# Shaping a minibinder for a mosquito MOSC domain

The starting design is a 93-residue minibinder that sits with two of its strands hydrogen-bonded to the target's backbone. The target is the MOSC domain of molybdenum cofactor sulfurase 2 from Culex quinquefasciatus.

Target sequence: QSDDEARTLRKSTTEIALSNQAQFLLINQASVRWLADLVPDWDDLSQEPTLESLVDRFRGNLIIDSVKPLEESSWTQLRIGPLEFSVDGPCSRCQMICIDQSSGTRTAEPLRTIAREFKGKMRFGIYLSHVKSLEGSDEKLLHCGSPLQVV

Starting binder: MRLLMRLPGLAPGDAPVEQVALRIEEDDDDDELTLTNIYYVPLADRDRARRILRDDARAANAASDAVRRIDDDDDDDEDGLAVFRLRRRVRRR

This is the structural model for those sequences.
């Protein structure tokens, strides 16, 4: 009973927070790979996460894989498939990305390495806002494999 | 370069998502968007994917209809995929 009430409250709170912070969070797999390679020690007591599980920790809803890591840090406007997006800025990260999602184990990484590489700024990933179309279509679709172009 | 999208928590090599789409519906008021993540999952992974998506929906969305499976043998026979739709509303920044 109390678990159901707590879950309901937590769910409502989480939904509001997500809605208020970003329409879209873009995570670049190349950048995650670069970050993973820089972590000096994934702690002897915990396993290095797979790339896919590490990407999942950042909870992006748009995932890409560019040729060079960190290309997304300079982007201001994108076209993905038929849709256009403006970049709102980098995403602030917290210790939630340091929790192994399968085991619940918490470490200092990758957040400590992010802070080290970005001069103390704990930011990774970029927020996007959809640019409203004048065409007025009521349905817009993006598919896995949609082309992405930097404008 | 191209968009990658994955079912959260589902390992790509073990239970690959065949196709992912994101439907974006604009509100007439311009203040909100309705986003619908559409996942096409091999039937062998249907129960696991349903559980993962339900847990994710409970964490992020209030509506149980955020997870919708097309349980149609006709479509499953032709496509071999289960379809899940998760809807959420987001505000424009």
């Amino acid at each position: 009973q109390s678990d159901d009430e707590a879950r309901t409250l937590r769910k409502s709170t989480t939904e509001i927070a997500l809605s208020n912070q970003a329409q879209f969070l873009l995570i670049n797999q190349a950048s995650v790979r670069w970050l993973a390679d820089l972590v000096p020690d994934w702690d002897d007591l915990s396993q290095e996460p797979t790339l896919e599980s590490l990407v999942d920790r950042f909870r992006g809803n748009l995932i890409i894989d560019s040729v060079k890591p960190l290309e997304e840090s300079s982007w201001t406007q994108l076209r993905i498939g038929p849709l256009e997006f403006s970049v709102d800025g980098p995403c602030s990260r917290c210790q939630m990305i340091c929790i192994d999602q399968s085991s619940g184990t918490r470490t200092a990484e990758p957040l400590r390495t992010i802070a080290r590489e970005f001069k103390g700024k704990m930011r990774f990933g970029i927020y996007l806002s959809h640019v409203k179309s004048l065409e007025g279509s009521d349905e817009k679709l993006l598919h896995c494999g949609s082309p992405l172009q930097v404008v | 370069m191209r968009l990658l999208m994955r079912l959260p928590g589902l390992a790509p090599g073990d239970a690959p998502v065949e196709q992912v789409a994101l439907r974006i519906e604009e509100d007439d008021d311009d203040d909100e968007l309705t986003l619908t993540n559409i996942y096409y999952v091999p039937l062998a992974d249907r129960d696991r994917a349903r559980r993962i998506l339900r847990d994710d929906a409970r964490a992020a969305n209030a509506a149980s209809d955020a997870v919708r499976r097309i349980d149609d043998d006709d479509d499953d026979d032709e496509d071999g995929l289960a379809v899940f739709r998760l809807r959420r509303r987001v505000r424009r920044r």

All structures and binding outcomes here are computed, not measured. The binder's first strand meets target Ile63 and Gly145 to Leu148, while its second follows target Lys140 to Cys144 and touches target Phe24. Each variant makes substitutions in the parent, the best binder so far.

## The two anchoring strands

What does R2Y + E26D + A59F + A60Q do? Binder Arg2 hydrogen-bonds to the backbone of target Gly145, Glu26 touches target His130 and Lys132, and neither helix alanine has a steady partner. Predicted binding is essentially unchanged, so the parent stays. The variant's placement is too uncertain to interpret.

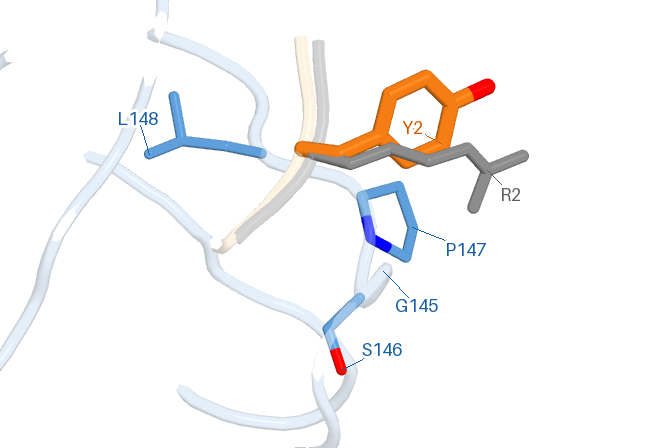
R2Y near target Gly145 and Pro147, with the old side chain gray, the new one orange and target residues blue. Throughout, dashed lines are the polar contacts of just the one model drawn; the description keeps to bonds found in a majority of the models.

How does L4D + A57W fare, given that binder Leu4 lies against target Ile63 and Ile64 while Ala57 makes no lasting contact? The calculation rates it level with the parent. Asp4 loses target Ile64 but keeps the backbone hydrogen bond to Ile63, and Trp57 grazes target Glu15. Backbone pairing may matter more than the side chain at position 4.

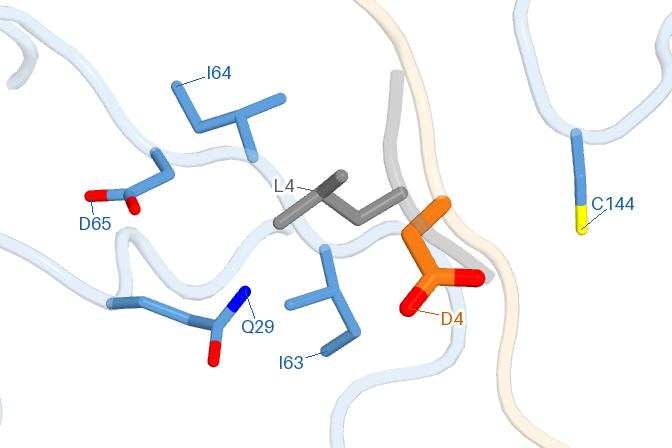
L4D beside target Ile63, Ile64 and Asp65.

Binder Leu22 touches target Phe24 and Leu142, so what follows from moving its branch point with L22I? Predicted binding is improved, and this becomes the parent. The binder shifts, with Ile22 against target Phe24 and Asn61 and still backbone-bonded to Leu142. Isoleucine branches close to the backbone and suits strands, which may steady this pairing.

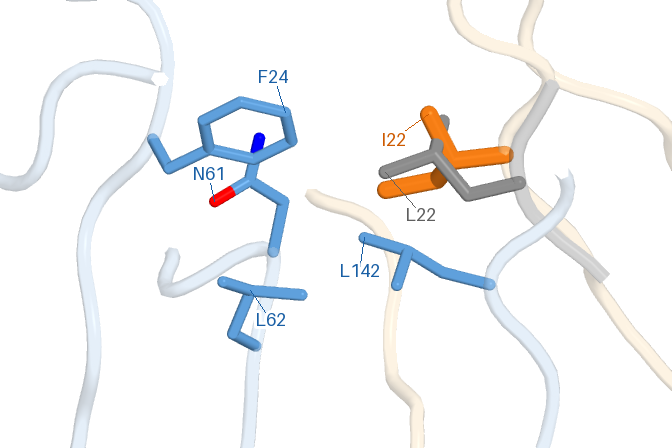
L22I among target Phe24, Asn61 and Leu142.

What about M5L, where the binder's loop methionine rests on target Leu142, His143 and Cys144? The modelled interface deteriorates, and methionine stays. Leu5 trades target Leu142 for Leu62, and binder Arg91 loses its backbone hydrogen bond to target Gln23. A flexible, unbranched chain may fit this parent more easily.

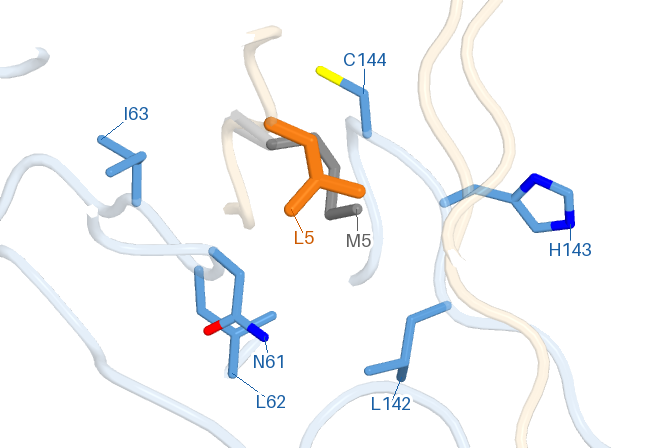
M5L near target Leu62, Leu142, His143 and Cys144.

Does R2T + D76V matter, when binder Arg2 bonds to target Gly145 and Asp76 has no regular partner? Predicted binding stays about the same, and neither substitution is kept. Thr2 touches target Gly145 without the hydrogen bond, suggesting that bond is dispensable, while Val76 remains unengaged.

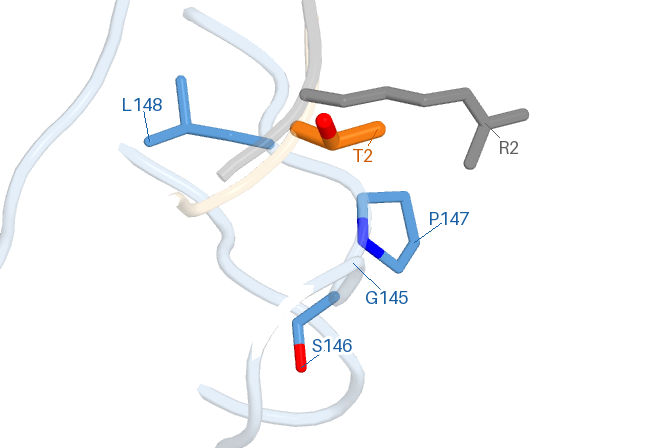
R2T alongside target Gly145 to Leu148.

## The helix and flanking loops

What happens with L10A + A63L + D65G? Of these binder residues, only Asp65 reaches the target, brushing its Leu18. The calculation shows no real preference, so the parent stands. Leu63 meets target Arg59 and Met96, Ala10 skims target Glu52 and Asp56, and Gly65 has no steady contact. Losses along the anchoring strands may offset these gains.

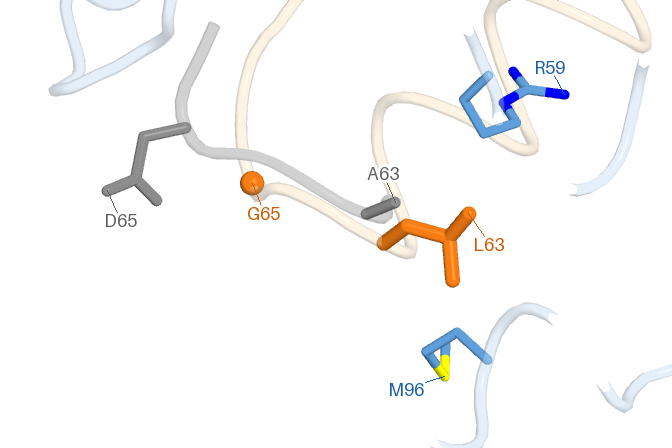
A63L and D65G with target Arg59 and Met96, the old binder overlaid on the new pose.

And A11R + A59L + A60L + S64G, where only binder Ser64 has a steady partner, target Gln21? This is a slightly better predicted binder, and all four substitutions carry forward. Leu59 lies against target Arg59 and Arg11 grazes target Asp56 and Gln101, while Leu60 and Gly64 hold no contact. Leucine against arginine's hydrocarbon stem could contribute, but no substitution is isolated.

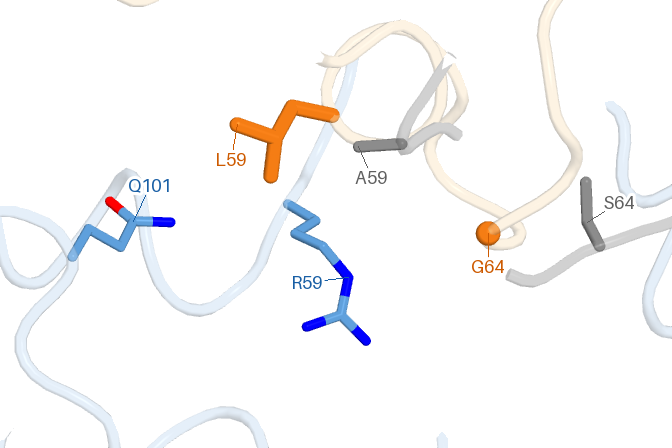
S64G and A59L with target Arg59 and Gln101, the old binder overlaid on the new pose.

Binder Leu4 touches target Ile63 and Ile64, and Arg6 bonds to target Glu52 and Asp56, so how does L4W + R6K compare? Predicted binding is about unchanged, and the parent remains. In a shifted pose, Trp4 also reaches target Gln29 and Asp65, and Lys6 forms salt bridges with target Glu52 and Asp56. Position 4 appears tolerant, and either positive residue may serve at position 6.

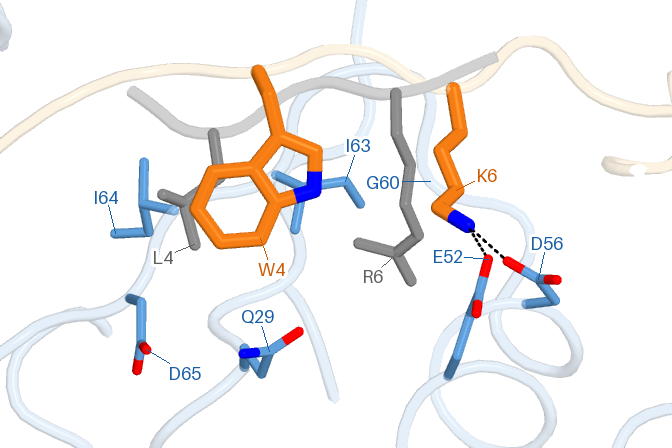
L4W and R6K near target Gln29, Glu52, Asp56 and Ile63.

## Around target Phe24, Gln23 and Arg59

What comes of M5L + I22L + I24W + R91I? Binder Met5 touches target His143, both isoleucines meet target Phe24, and Arg91 brushes target Gln21 and Gln23. The modelled interface is no better or worse, and the set is dropped. The pose moves, with Trp24 spreading from target Phe24 to Leu83 and Leu142. Binder Leu5 gains neighbors, Leu22 keeps the isoleucine's, and Ile91 stays peripheral. The added packing may offset two leucines that the calculation disfavors individually in earlier designs.

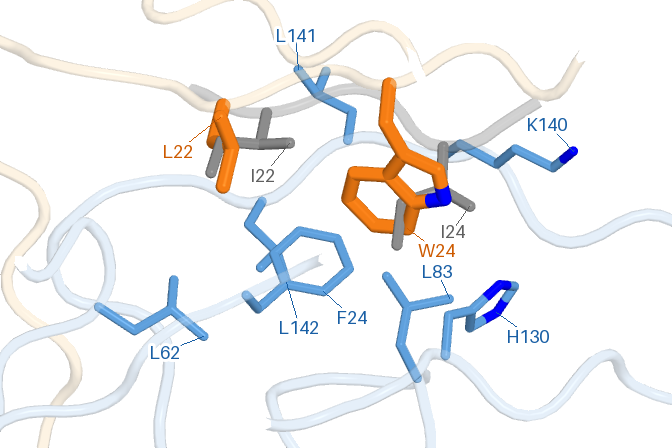
I24W and I22L among target Phe24, Leu83, His130 and Leu142.

Binder Leu33 rests on target Gln23; what if L33Q makes it polar? This is expected to hurt, and leucine stays. Gln33 hydrogen-bonds to target Gln23 and His130, while binder Arg88 loses its bond to the backbone of target Ala22. The new bonds may not repay the lost packing and the cost of stripping water from an amide.

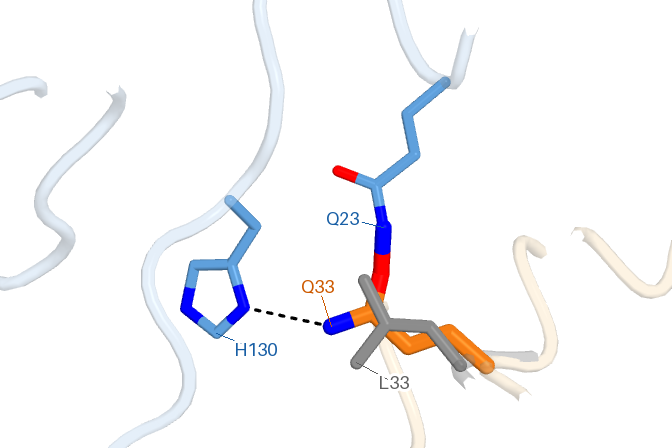
L33Q with target Gln23 and His130.

How does A15P + A63L turn out, when neither binder alanine has a steady target contact? The modelled interface improves, giving a new parent. The binder repositions, yet Pro15 has no lasting partner and Leu63 only skims target Ala17 and Arg59. The contacts do not explain the gain; loop stiffening by proline is one possibility.

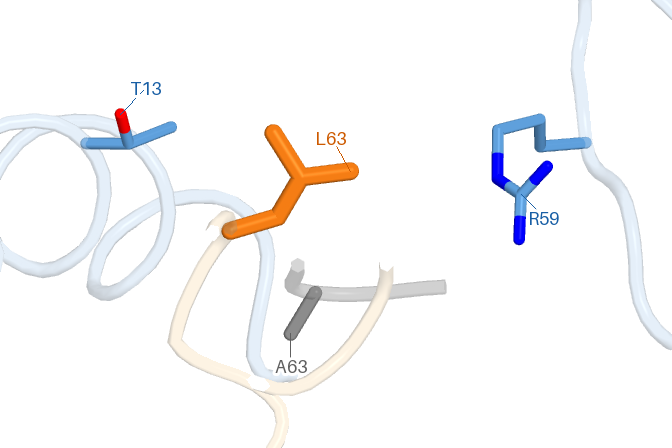
A63L with target Thr13 and Arg59, the old binder overlaid on the new pose.

## The polar edges

What does R2T do alone, with binder Arg2 still hydrogen-bonded to target Gly145? Predicted binding is effectively unchanged, so the parent stays. Thr2 again keeps the contact without the bond, supporting the idea that this bond adds little.

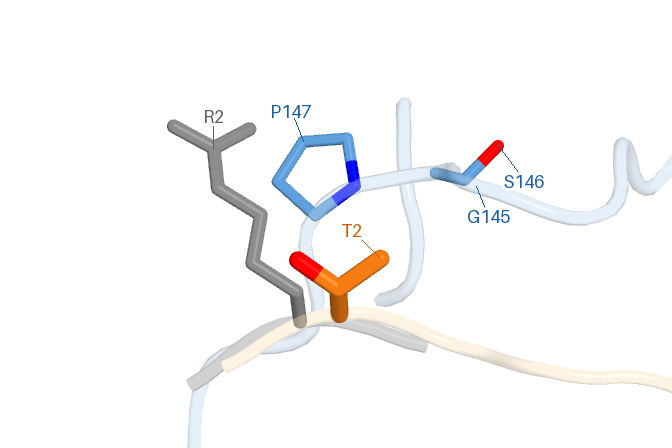
R2T beside target Gly145, Ser146 and Pro147.

What of R2T + E26D + D56E? Besides Arg2's bond to target Gly145, binder Glu26 engages target His130 and Lys132, and binder Asp56 forms a salt bridge with target Arg59. The combination is favored by the calculation and becomes the parent. Thr2 and Asp26 lose their hydrogen bonds, Glu56 keeps the bridge, and binder Leu63 and Arg91 gain contacts with target Met96 and Gln23, respectively. The longer acid may let the helix settle, though it is never tested alone.

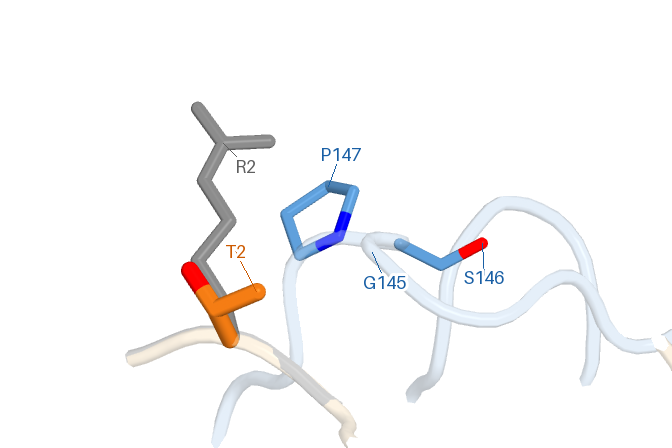
R2T near target Gly145 to Pro147.

Binder Leu33 touches target Gln23, and Arg88 bonds to the backbone of target Ala22 and Gln23, so where does L33H + R88L lead? Predicted binding is slightly reduced, and the pair is discarded. His33 touches and hydrogen-bonds to target Gln23, but Leu88 disengages. Either the lost arginine bonds or greater polarity at position 33 could be responsible.

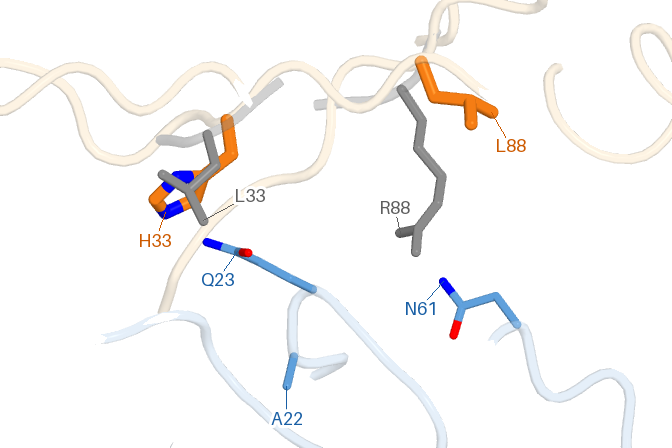
R88L and L33H near target Ala22, Gln23 and Asn61.

Does reversing one substitution with D26E matter, given that binder Asp26 touches target Lys132? The calculation rates the two alike, and aspartate stays. Glu26 keeps that contact and adds hydrogen bonds to target His130 and Ser137, suggesting that either acid suits this edge.

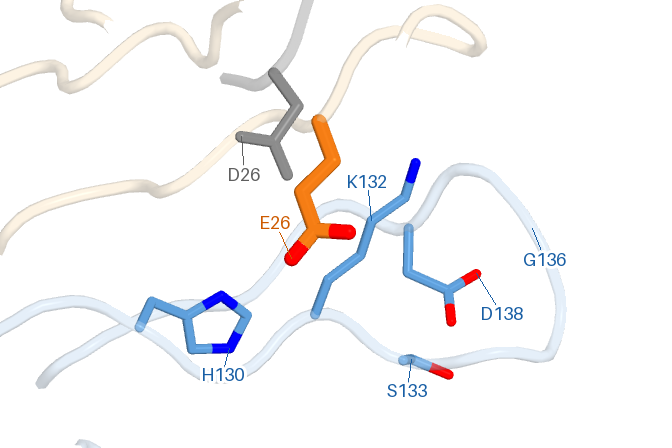
D26E near target His130 and Lys132.

## What the target wants

The best design, a far better predicted binder than the start and with a confidently modelled interface, carries R2T + A11R + A15P + L22I + E26D + D56E + A59L + A60L + A63L + S64G.

Its sequence: MTLLMRLPGLRPGDPPVEQVAIRIEDDDDDDELTLTNIYYVPLADRDRARRILRDEARLLNALGDAVRRIDDDDDDDEDGLAVFRLRRRVRRR

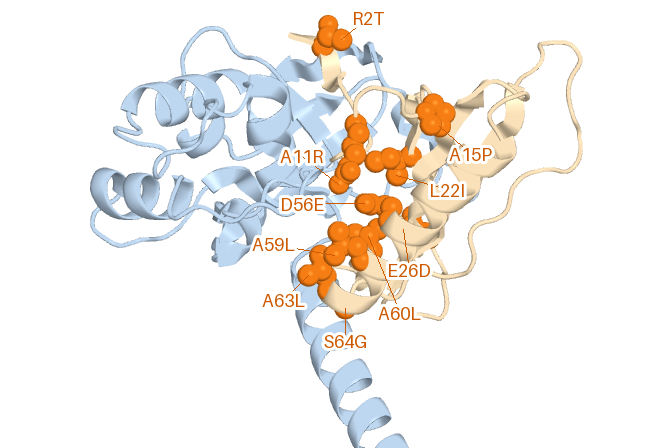
The whole final complex, target pale blue and binder pale orange, with side chains that differ from the start as orange spheres.

The predictions favor backbone pairing through binder positions 1, 3, 4, 20, 22 and 24, supported by hydrophobic side chains. Binder Met1 meets target Trp75, Leu3 meets target Leu62 and Ile80, and Ile22, Ile24 and Leu35 gather around target Phe24. Single substitutions favor isoleucine over leucine at 22, methionine over leucine at 5, and leucine over glutamine at 33.

Around this core, the favored design matches charges: binder Arg6 with target Glu52 and Asp56, Arg23 with target Glu139, Asp28 with target Lys132, and Glu56 with target Arg59. Its helix sets Leu59 and Leu63 against target Met96, although these leucines and Glu56 are tested only in combinations.

Binder positions 2, 4 and 26 appear permissive. The predictions argue against a polar residue at 33 and, less clearly, against removing Arg88. They also caution against adding bulk or hydrogen bonds for their own sake, since extra contacts often leave predicted binding unchanged.